# Fitting a nanobody to a possible GNAT acetyltransferase

An arginine sits on a loop of this binding site, its positive charge next in sequence to a negative aspartate. It belongs to a possible GNAT-family acetyltransferase from Micrococcales, the target of a 117-residue nanobody.

Target sequence: MRTDPPGPIRTLHDTELRELAGELVALQRRAYRVEAELIGDDRIPQLSETAAELIGADLVWKTVHDDPQVVAALAYSIEEGVLEIDRLVVDPAWHRRGLARALLASLPAMPTTVSTGRDNAPARALYASLRFTHIGDREVAPGLWVSDYARGRSGTRLHCSPST

Starting nanobody: QVQLVESGGGLVQAGGSLRLSCAASGITLAPYSTAWYRQDPGKQRALVARISVGGDTKYDDSVKGRFTISRDNAKNTVHLQMNSLKPEDTAVYYCNAMSSANFRVYWGQGTQVTVSS

The predicted pose of the binder on its target:
């Protein structure tokens, strides 16, 4: 039974990321298996990701620890002034403790995008509660639908449209 | 601009072999999970074979032992070796690439495979 609050949000340096990569892979698998169940589809790339691939994705990682374990993480990149949330994962044993919300609140104030499975109602509700706007849905593979969300101050392109 | 271009399809007699190739331009395939899908008339595309960035493979049961998916990161290509072909393998085959970055996905235009009895 858990009795202490988790530690503060950390932004990982490269050395820390290499040290924690195996644990982050394990955390991702636990979290994305819950998403796979919610959406009825296991074609989520992170379910098969290795530690080397996680390190090589060139993302900024923010983590929450119940020392020494990582219990939640958010990873993102910034492209042309837009923050793209690549991963937001919370250990299932730590759900409903506000960790995902805390990680999202820690991000820089700038245009932000994220995608989640269309049938992932908890994730969609979280993003809506944080003033993300539902941009639309995409069928990324037969029967696999994702919902795209954006939040930002001003109009830059928030998704890649099909053009030349 | 991003393109996936399939090649290697065509007409072949049952029992024969074909090698499908998918060449990517405008992106580097190495960080993508890649796959081959097939489409029968009037049906949705169905997974045939998938290879992860790390090289793990998954196959539809109907093609196990006959088809092999592989990738060549140096040539920026993914391949499907199709052996012991059967008439029921007749379909349009599509190359697919998907990344973890917000489910970014690309599809090729497809290549026809026709297996005659």
């Amino acid at each position: 039974m858990r009795t202490d609050p988790p530690g503060p949000i950390r932004t990982l340096h490269d050395t820390e990321l290499r040290e924690l990569a195996g644990e982050l892979v394990a955390l991702q698998r636990r979290a994305y298996r819950v998403e796979a169940e919610l959406i009825g589809d296991d074609r989520i790339p992170q379910l098969s990701e290795t530690a080397a691939e996680l390190i090589g994705a060139d993302l900024v990682w923010k983590t929450v620890h119940d020392d020494p374990q990582v219990v939640a993480a958010l990873a993102y990149s910034i492209e042309e002034g837009v923050l793209e949330i690549d991963r937001l994962v919370v250990d299932p044993a730590w759900h409903r403790r506000g960790l995902a919300r805390a990680l999202l609140a820690s991000l820089p104030a700038m245009p932000t995008t994220v995608s989640t499975g269309r049938d992932n109602a908890p994730a969609r509700a979280l993003y809506a509660s944080l003033r993300f706007t539902h941009i639309g849905d995409r069928e990324v593979a037969p029967g696999l639908w994702v919902s795209d969300y954006a939040r930002g101050r001003s109009g830059t392109r928030l998704h890649c449209s099909p053009s030349t | 601009q991003v393109q996936l271009v399939e090649s290697g399809g065509g007409l072949v007699q049952a029992g024969g072999s074909l090698r499908l190739s998918c060449a990517a331009s405008g992106i580097t395939l190495a960080p993508y999970s890649t796959a081959w899908y097939r489409q029968d008339p009037g049906k949705q595309r169905a997974l045939v074979a998938r290879i992860s960035v790390g090289g793990d493979t998954k196959y539809d049961d109907s093609v196990k032992g006959r088809f092999t998916i592989s990738r060549d990161n140096a040539k920026n290509t993914v391949h499907l070796q199709m052996n012991s072909l059967k008439p029921e393998d007749t379909a349009v085959y599509y190359c697919n690439a998907m990344s973890s970055a917000n489910f970014r996905v690309y599809w090729g235009q497809g290549t026809q495979v026709t297996v005659s009895s």

All structures and binding effects here are inferred by computation, not observed. Numbering runs sequentially along each chain, with no antibody scheme.

At the start, binder Y37 and R50 meet that arginine, target R43. The binder's CDR3 loop lies against target S115, V140, L144 and V146, and its R104 forms a salt bridge with target E84.

## Variant 1

Are M98L, S100M and A101Y, together in CDR3, neutral for binding?

Prediction: No, they are highly beneficial, and this becomes the current lead. Where A101 only grazes target D86, Y101 contacts target Y32, Q46, E49 and R87, hydrogen-bonding to E49. Position 100 trades target Q46 for R43, I44 and L144, while position 98 keeps target V140 and releases L144.

The pose shifts: binder N102 exchanges hydrogen bonds with target S115 and R138 for one with D86, and binder Y37 loses its bond to target R43. Larger side chains plausibly fill empty space, but no edit can be credited alone.

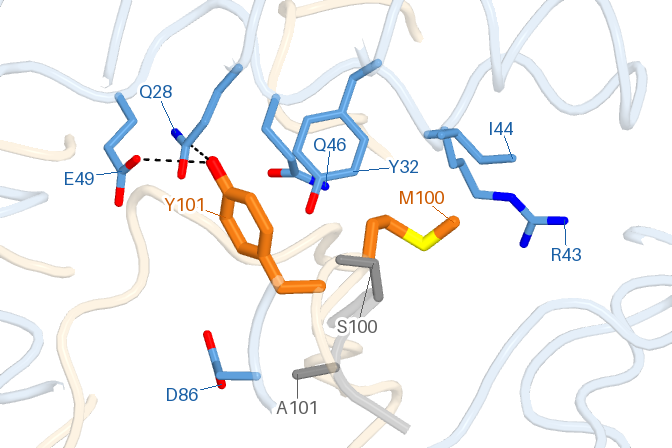
S100M and A101Y (old side chains gray, new orange) near target R43, Q46 and E49 (blue), with the old binder laid onto the new pose. Each close-up shows one of several predicted models, with close polar atoms joined by dashes; the description keeps to bonds found in a majority of the models.

## Variant 2

Are N102T, F103R and R104N tolerated without loss of affinity?

Prediction: No, much of the modelled affinity is lost, and no reliable pose emerges. In the current lead, N102 bonds to target D86, F103 rests on target S115, T116, V140 and V146, and R104 pairs with target E84. Disturbing any of these could be responsible.

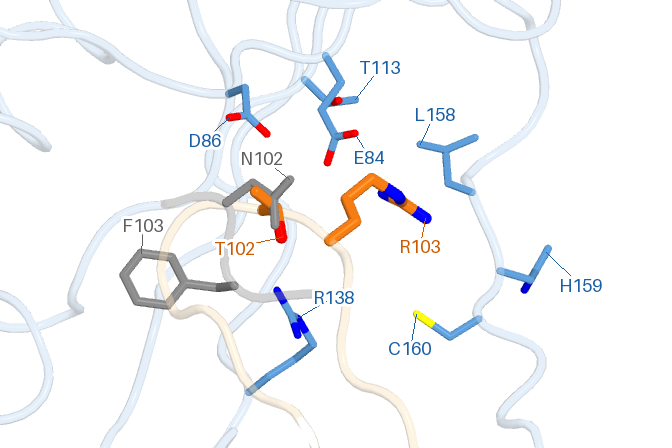
F103R and N102T laid onto the earlier pose, near target E84, D86 and R138.

## Variant 3

Is L98F with N102S an upgrade?

Prediction: No, a steep downgrade, with the binder's placement uncertain. Phenylalanine adds bulk where leucine meets target V140, and serine may be too short to reach target D86. The two effects cannot be separated here.

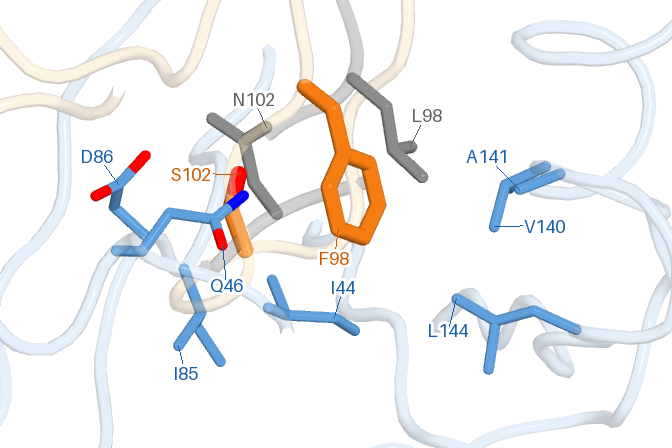
N102S and L98F with target D86, V140 and L144.

## Variant 4

Is P31Y, in CDR1, a neutral edit for binding?

Prediction: Yes, roughly neutral, so the current lead stays. Proline has no lasting contact, whereas tyrosine leans on target E53, and a shifted pose brings binder L47 against target P142. Extra contact need not improve a design.

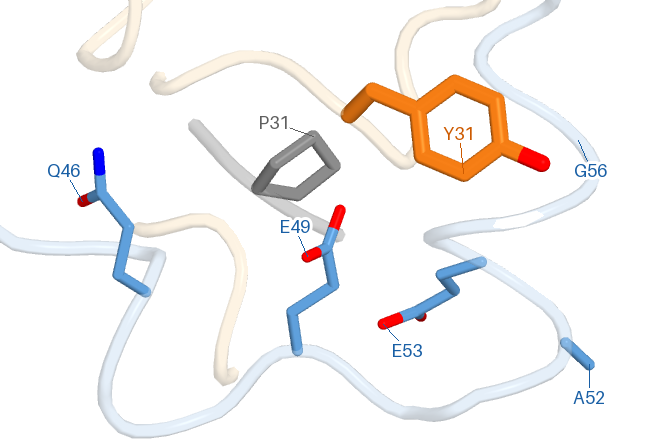
P31Y near target E49, A52 and E53.

## Variant 5

Is L98F alone tolerated without loss of affinity?

Prediction: No, computed affinity falls sharply. Phenylalanine retains leucine's contact with target V140 and adds L144, so the contacts do not explain the loss. Perhaps a rigid ring fits this hydrophobic patch less comfortably than an aliphatic chain.

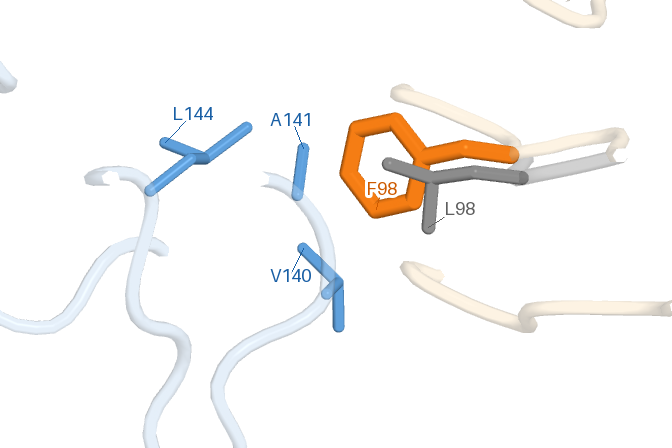
L98F beside target V140, A141 and L144.

## Variant 6

Is N102Y an upgrade?

Prediction: No, a large downgrade that leaves the pose unresolved. Asparagine's compact amide sits against target D86 and hydrogen-bonds to it. Tyrosine can also donate a hydrogen bond, but its hydroxyl probably lies too far out to preserve that geometry.

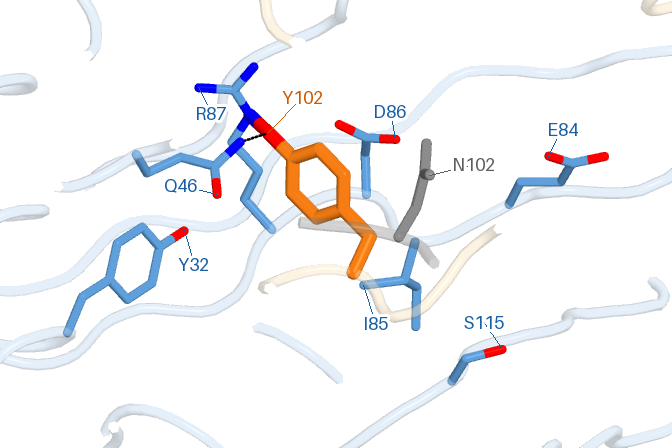
N102Y among target E84, D86, R87 and S115.

## Variant 7

Do A30M, N102G and R104Q leave binding unchanged?

Prediction: No, they are strongly detrimental, and the model gives no dependable placement. A30, in CDR1, has no regular partner to lose. Glycine, however, removes the amide that meets target D86, and glutamine removes the charge facing target E84, making these the likelier causes.

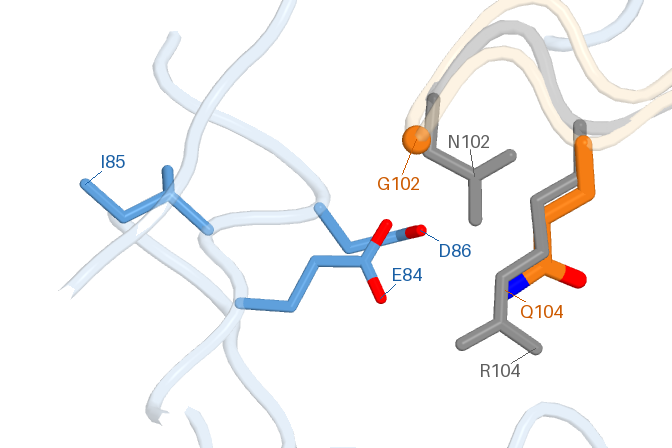
N102G and R104Q with target E84, I85 and D86.

## Variant 8

Can the binder take V53D, L98D and Y101D without losing affinity?

Prediction: No, expected affinity drops steeply, with no settled pose. V53, in CDR2, only brushes target P45 and S48, but L98 covers target V140 and Y101 bonds to target E49. Aspartate probably suits neither a hydrophobic neighbor nor an acidic one.

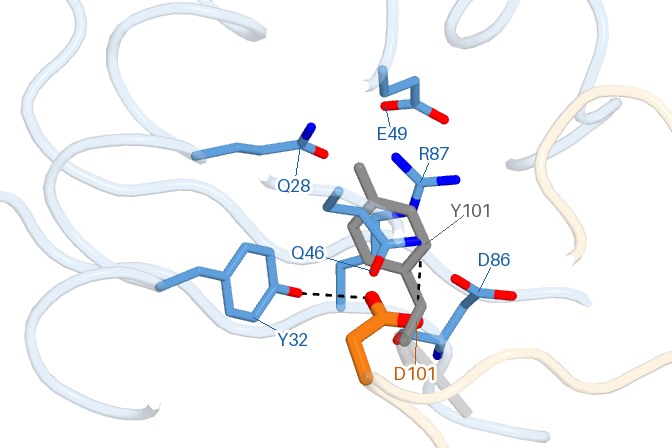
Y101D among target Y32, Q46, E49 and R87.

## Variant 9

Is S33D, in CDR1, an upgrade?

Prediction: Yes, an upgrade, and it joins the current lead. Serine makes no consistent contact, while aspartate forms a salt bridge with target R43 as the pose shifts. Giving that arginine an opposite charge is the likely benefit.

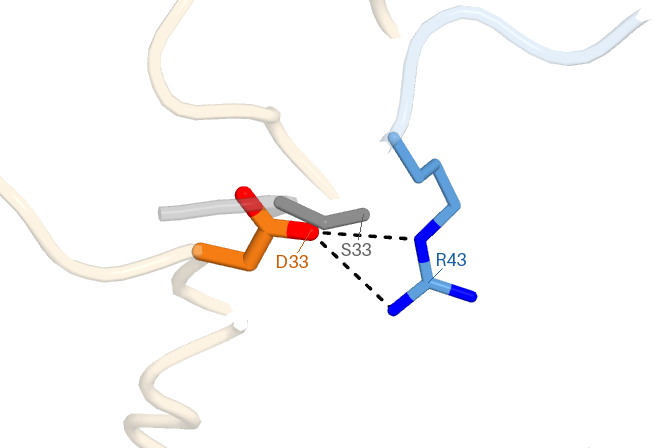
S33D beside target R43.

## Variant 10

Are R104K and V105L neutral as far as binding goes?

Prediction: No, the pair is beneficial, and both carry forward. Lysine keeps the salt bridge to target E84 without arginine's additional packing there, and leucine, like valine, lies against target V140. The longer leucine may fit more snugly, but the contacts show no clear cause.

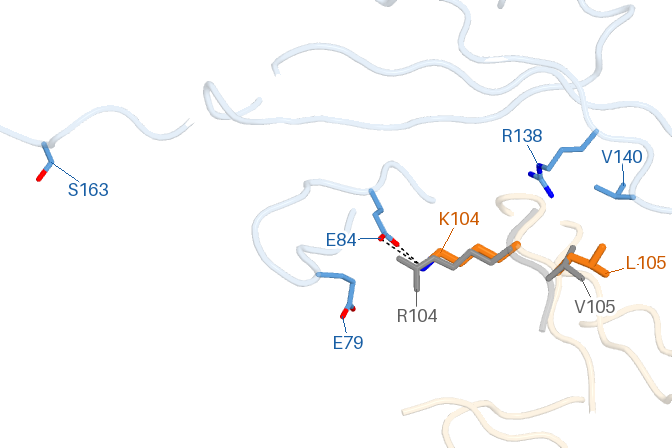
V105L and R104K with target E84, R138 and V140.

## Variant 11

Are D56N and L98P tolerated with affinity intact?

Prediction: No, the modelled loss is large and the pose is in doubt. D56N removes a CDR2 charge close to the like-charged target D42, which seems harmless. Proline is more suspect, since it replaces the leucine on target V140 and constrains the CDR3 backbone.

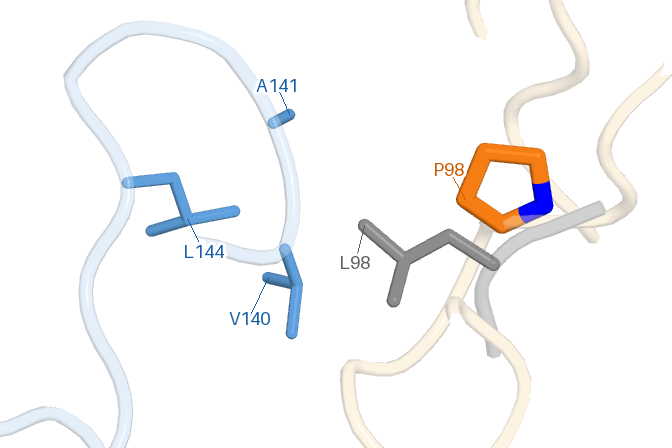
L98P laid onto the earlier pose, near target V140, A141 and L144.

## Variant 12

Is P31Y with D56S an upgrade?

Prediction: No, more of a sidegrade, and neither edit is kept. Position 31 goes from skimming target P45 to resting on E53 and bonding to its backbone. S56 replaces a like-charge encounter with target D42 by a hydrogen bond. Both look favorable, so the contacts leave the tie unexplained.

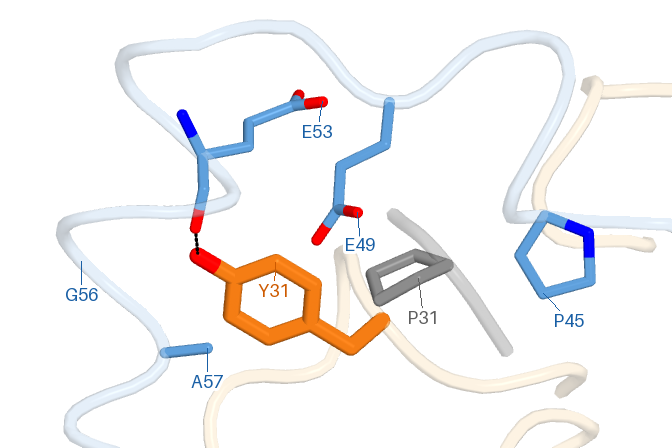
P31Y near target P45, E49 and E53.

## Variant 13

Is the combination of D33Y and N102H neutral for binding?

Prediction: No, it is very detrimental, and no trustworthy pose results. Tyrosine cannot reproduce aspartate's salt bridge with target R43, and histidine's ring may fit poorly where asparagine meets target D86. Either or both could matter.

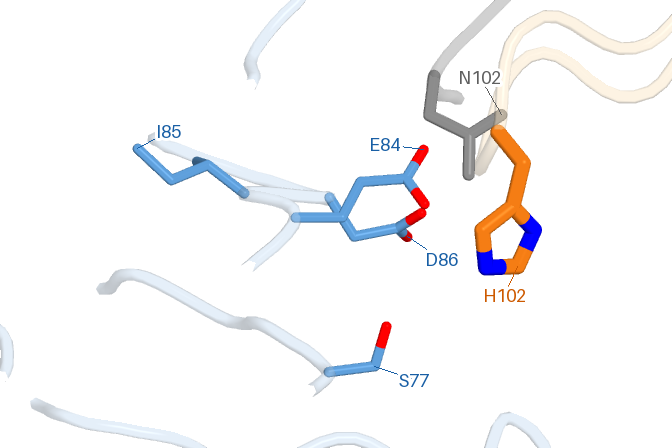
N102H with target E84, I85 and D86.

## Variant 14

Does affinity survive V53Y and L98W?

Prediction: No, computed affinity is far lower, with no clear docking position. Aromatic rings replace the valine on target P45 and the leucine on target V140. The result echoes L98F and suggests that position 98 has limited room, though V53Y may contribute.

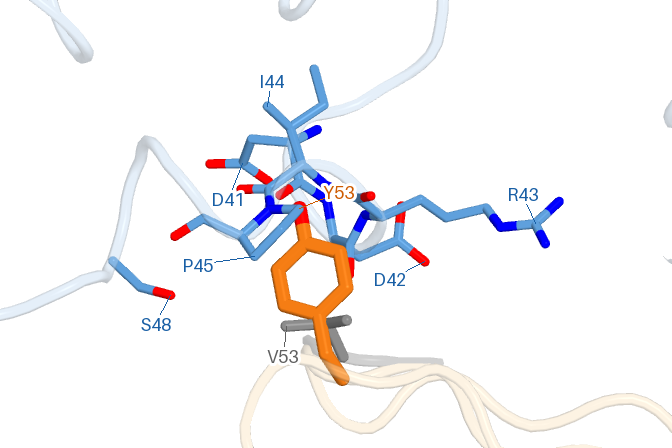
V53Y laid onto the earlier pose, near target D42, P45 and S48.

## Variant 15

Do A30S, V53T and D56S amount to an upgrade?

Prediction: No, a sidegrade, and the current lead stands. S30 lightly touches target E53, where alanine has no stable contact. Position 53 gives up packing on target P45 for a hydrogen bond to the backbone of target D42, and S56 also bonds to D42, removing the like charge. The new bonds may merely repay the cost of displacing water.

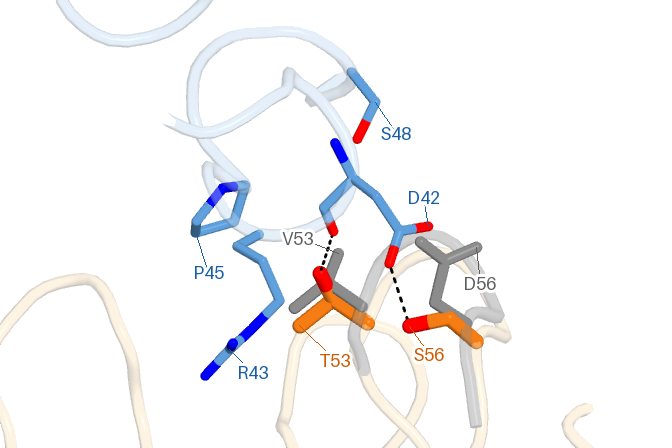
V53T and D56S with target D42, R43 and P45.

## What this target wants

The best design is variant 10, which carries S33D, M98L, S100M, A101Y, R104K and V105L. It is predicted to be far better than the start, and its interface is modelled with confidence.

Final nanobody: QVQLVESGGGLVQAGGSLRLSCAASGITLAPYDTAWYRQDPGKQRALVARISVGGDTKYDDSVKGRFTISRDNAKNTVHLQMNSLKPEDTAVYYCNALSMYNFKLYWGQGTQVTVSS

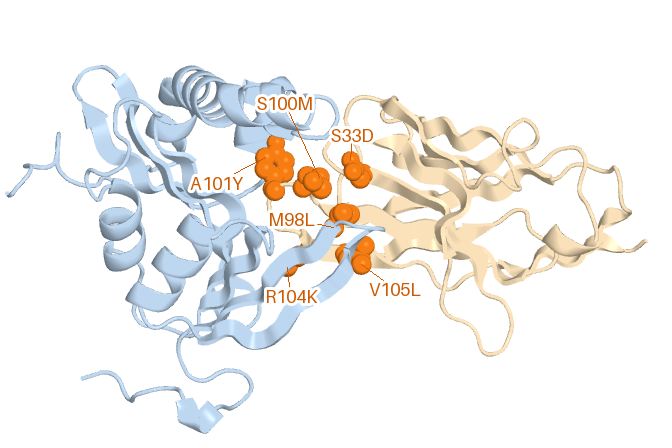
The final complex, with the target pale blue, the binder pale orange and side chains that differ from the start as orange spheres.

The predictions favor an interface carried by CDR3. Aliphatic side chains at binder positions 98, 100 and 105 cover target V140, L144 and P45, while tyrosine at 101 spans target P45, Q46, E49 and R87. Along the target's strands, the preferred pattern is asparagine at binder 102 for D86, phenylalanine at 103 for S115, T116 and V146, and a positive charge at 104 for E84. Of these positions, only 98 and 102 are tested alone.

Outside CDR3, the predictions favor aspartate at binder 33, opposite target R43. Tyrosine at 31 and small hydroxyl side chains at 30, 53 and 56 make little difference. The clearest things to avoid are aromatic rings at 98 and 102. Combined edits also argue against other replacements of N102, proline at 98, and acidic side chains facing target V140 or E49.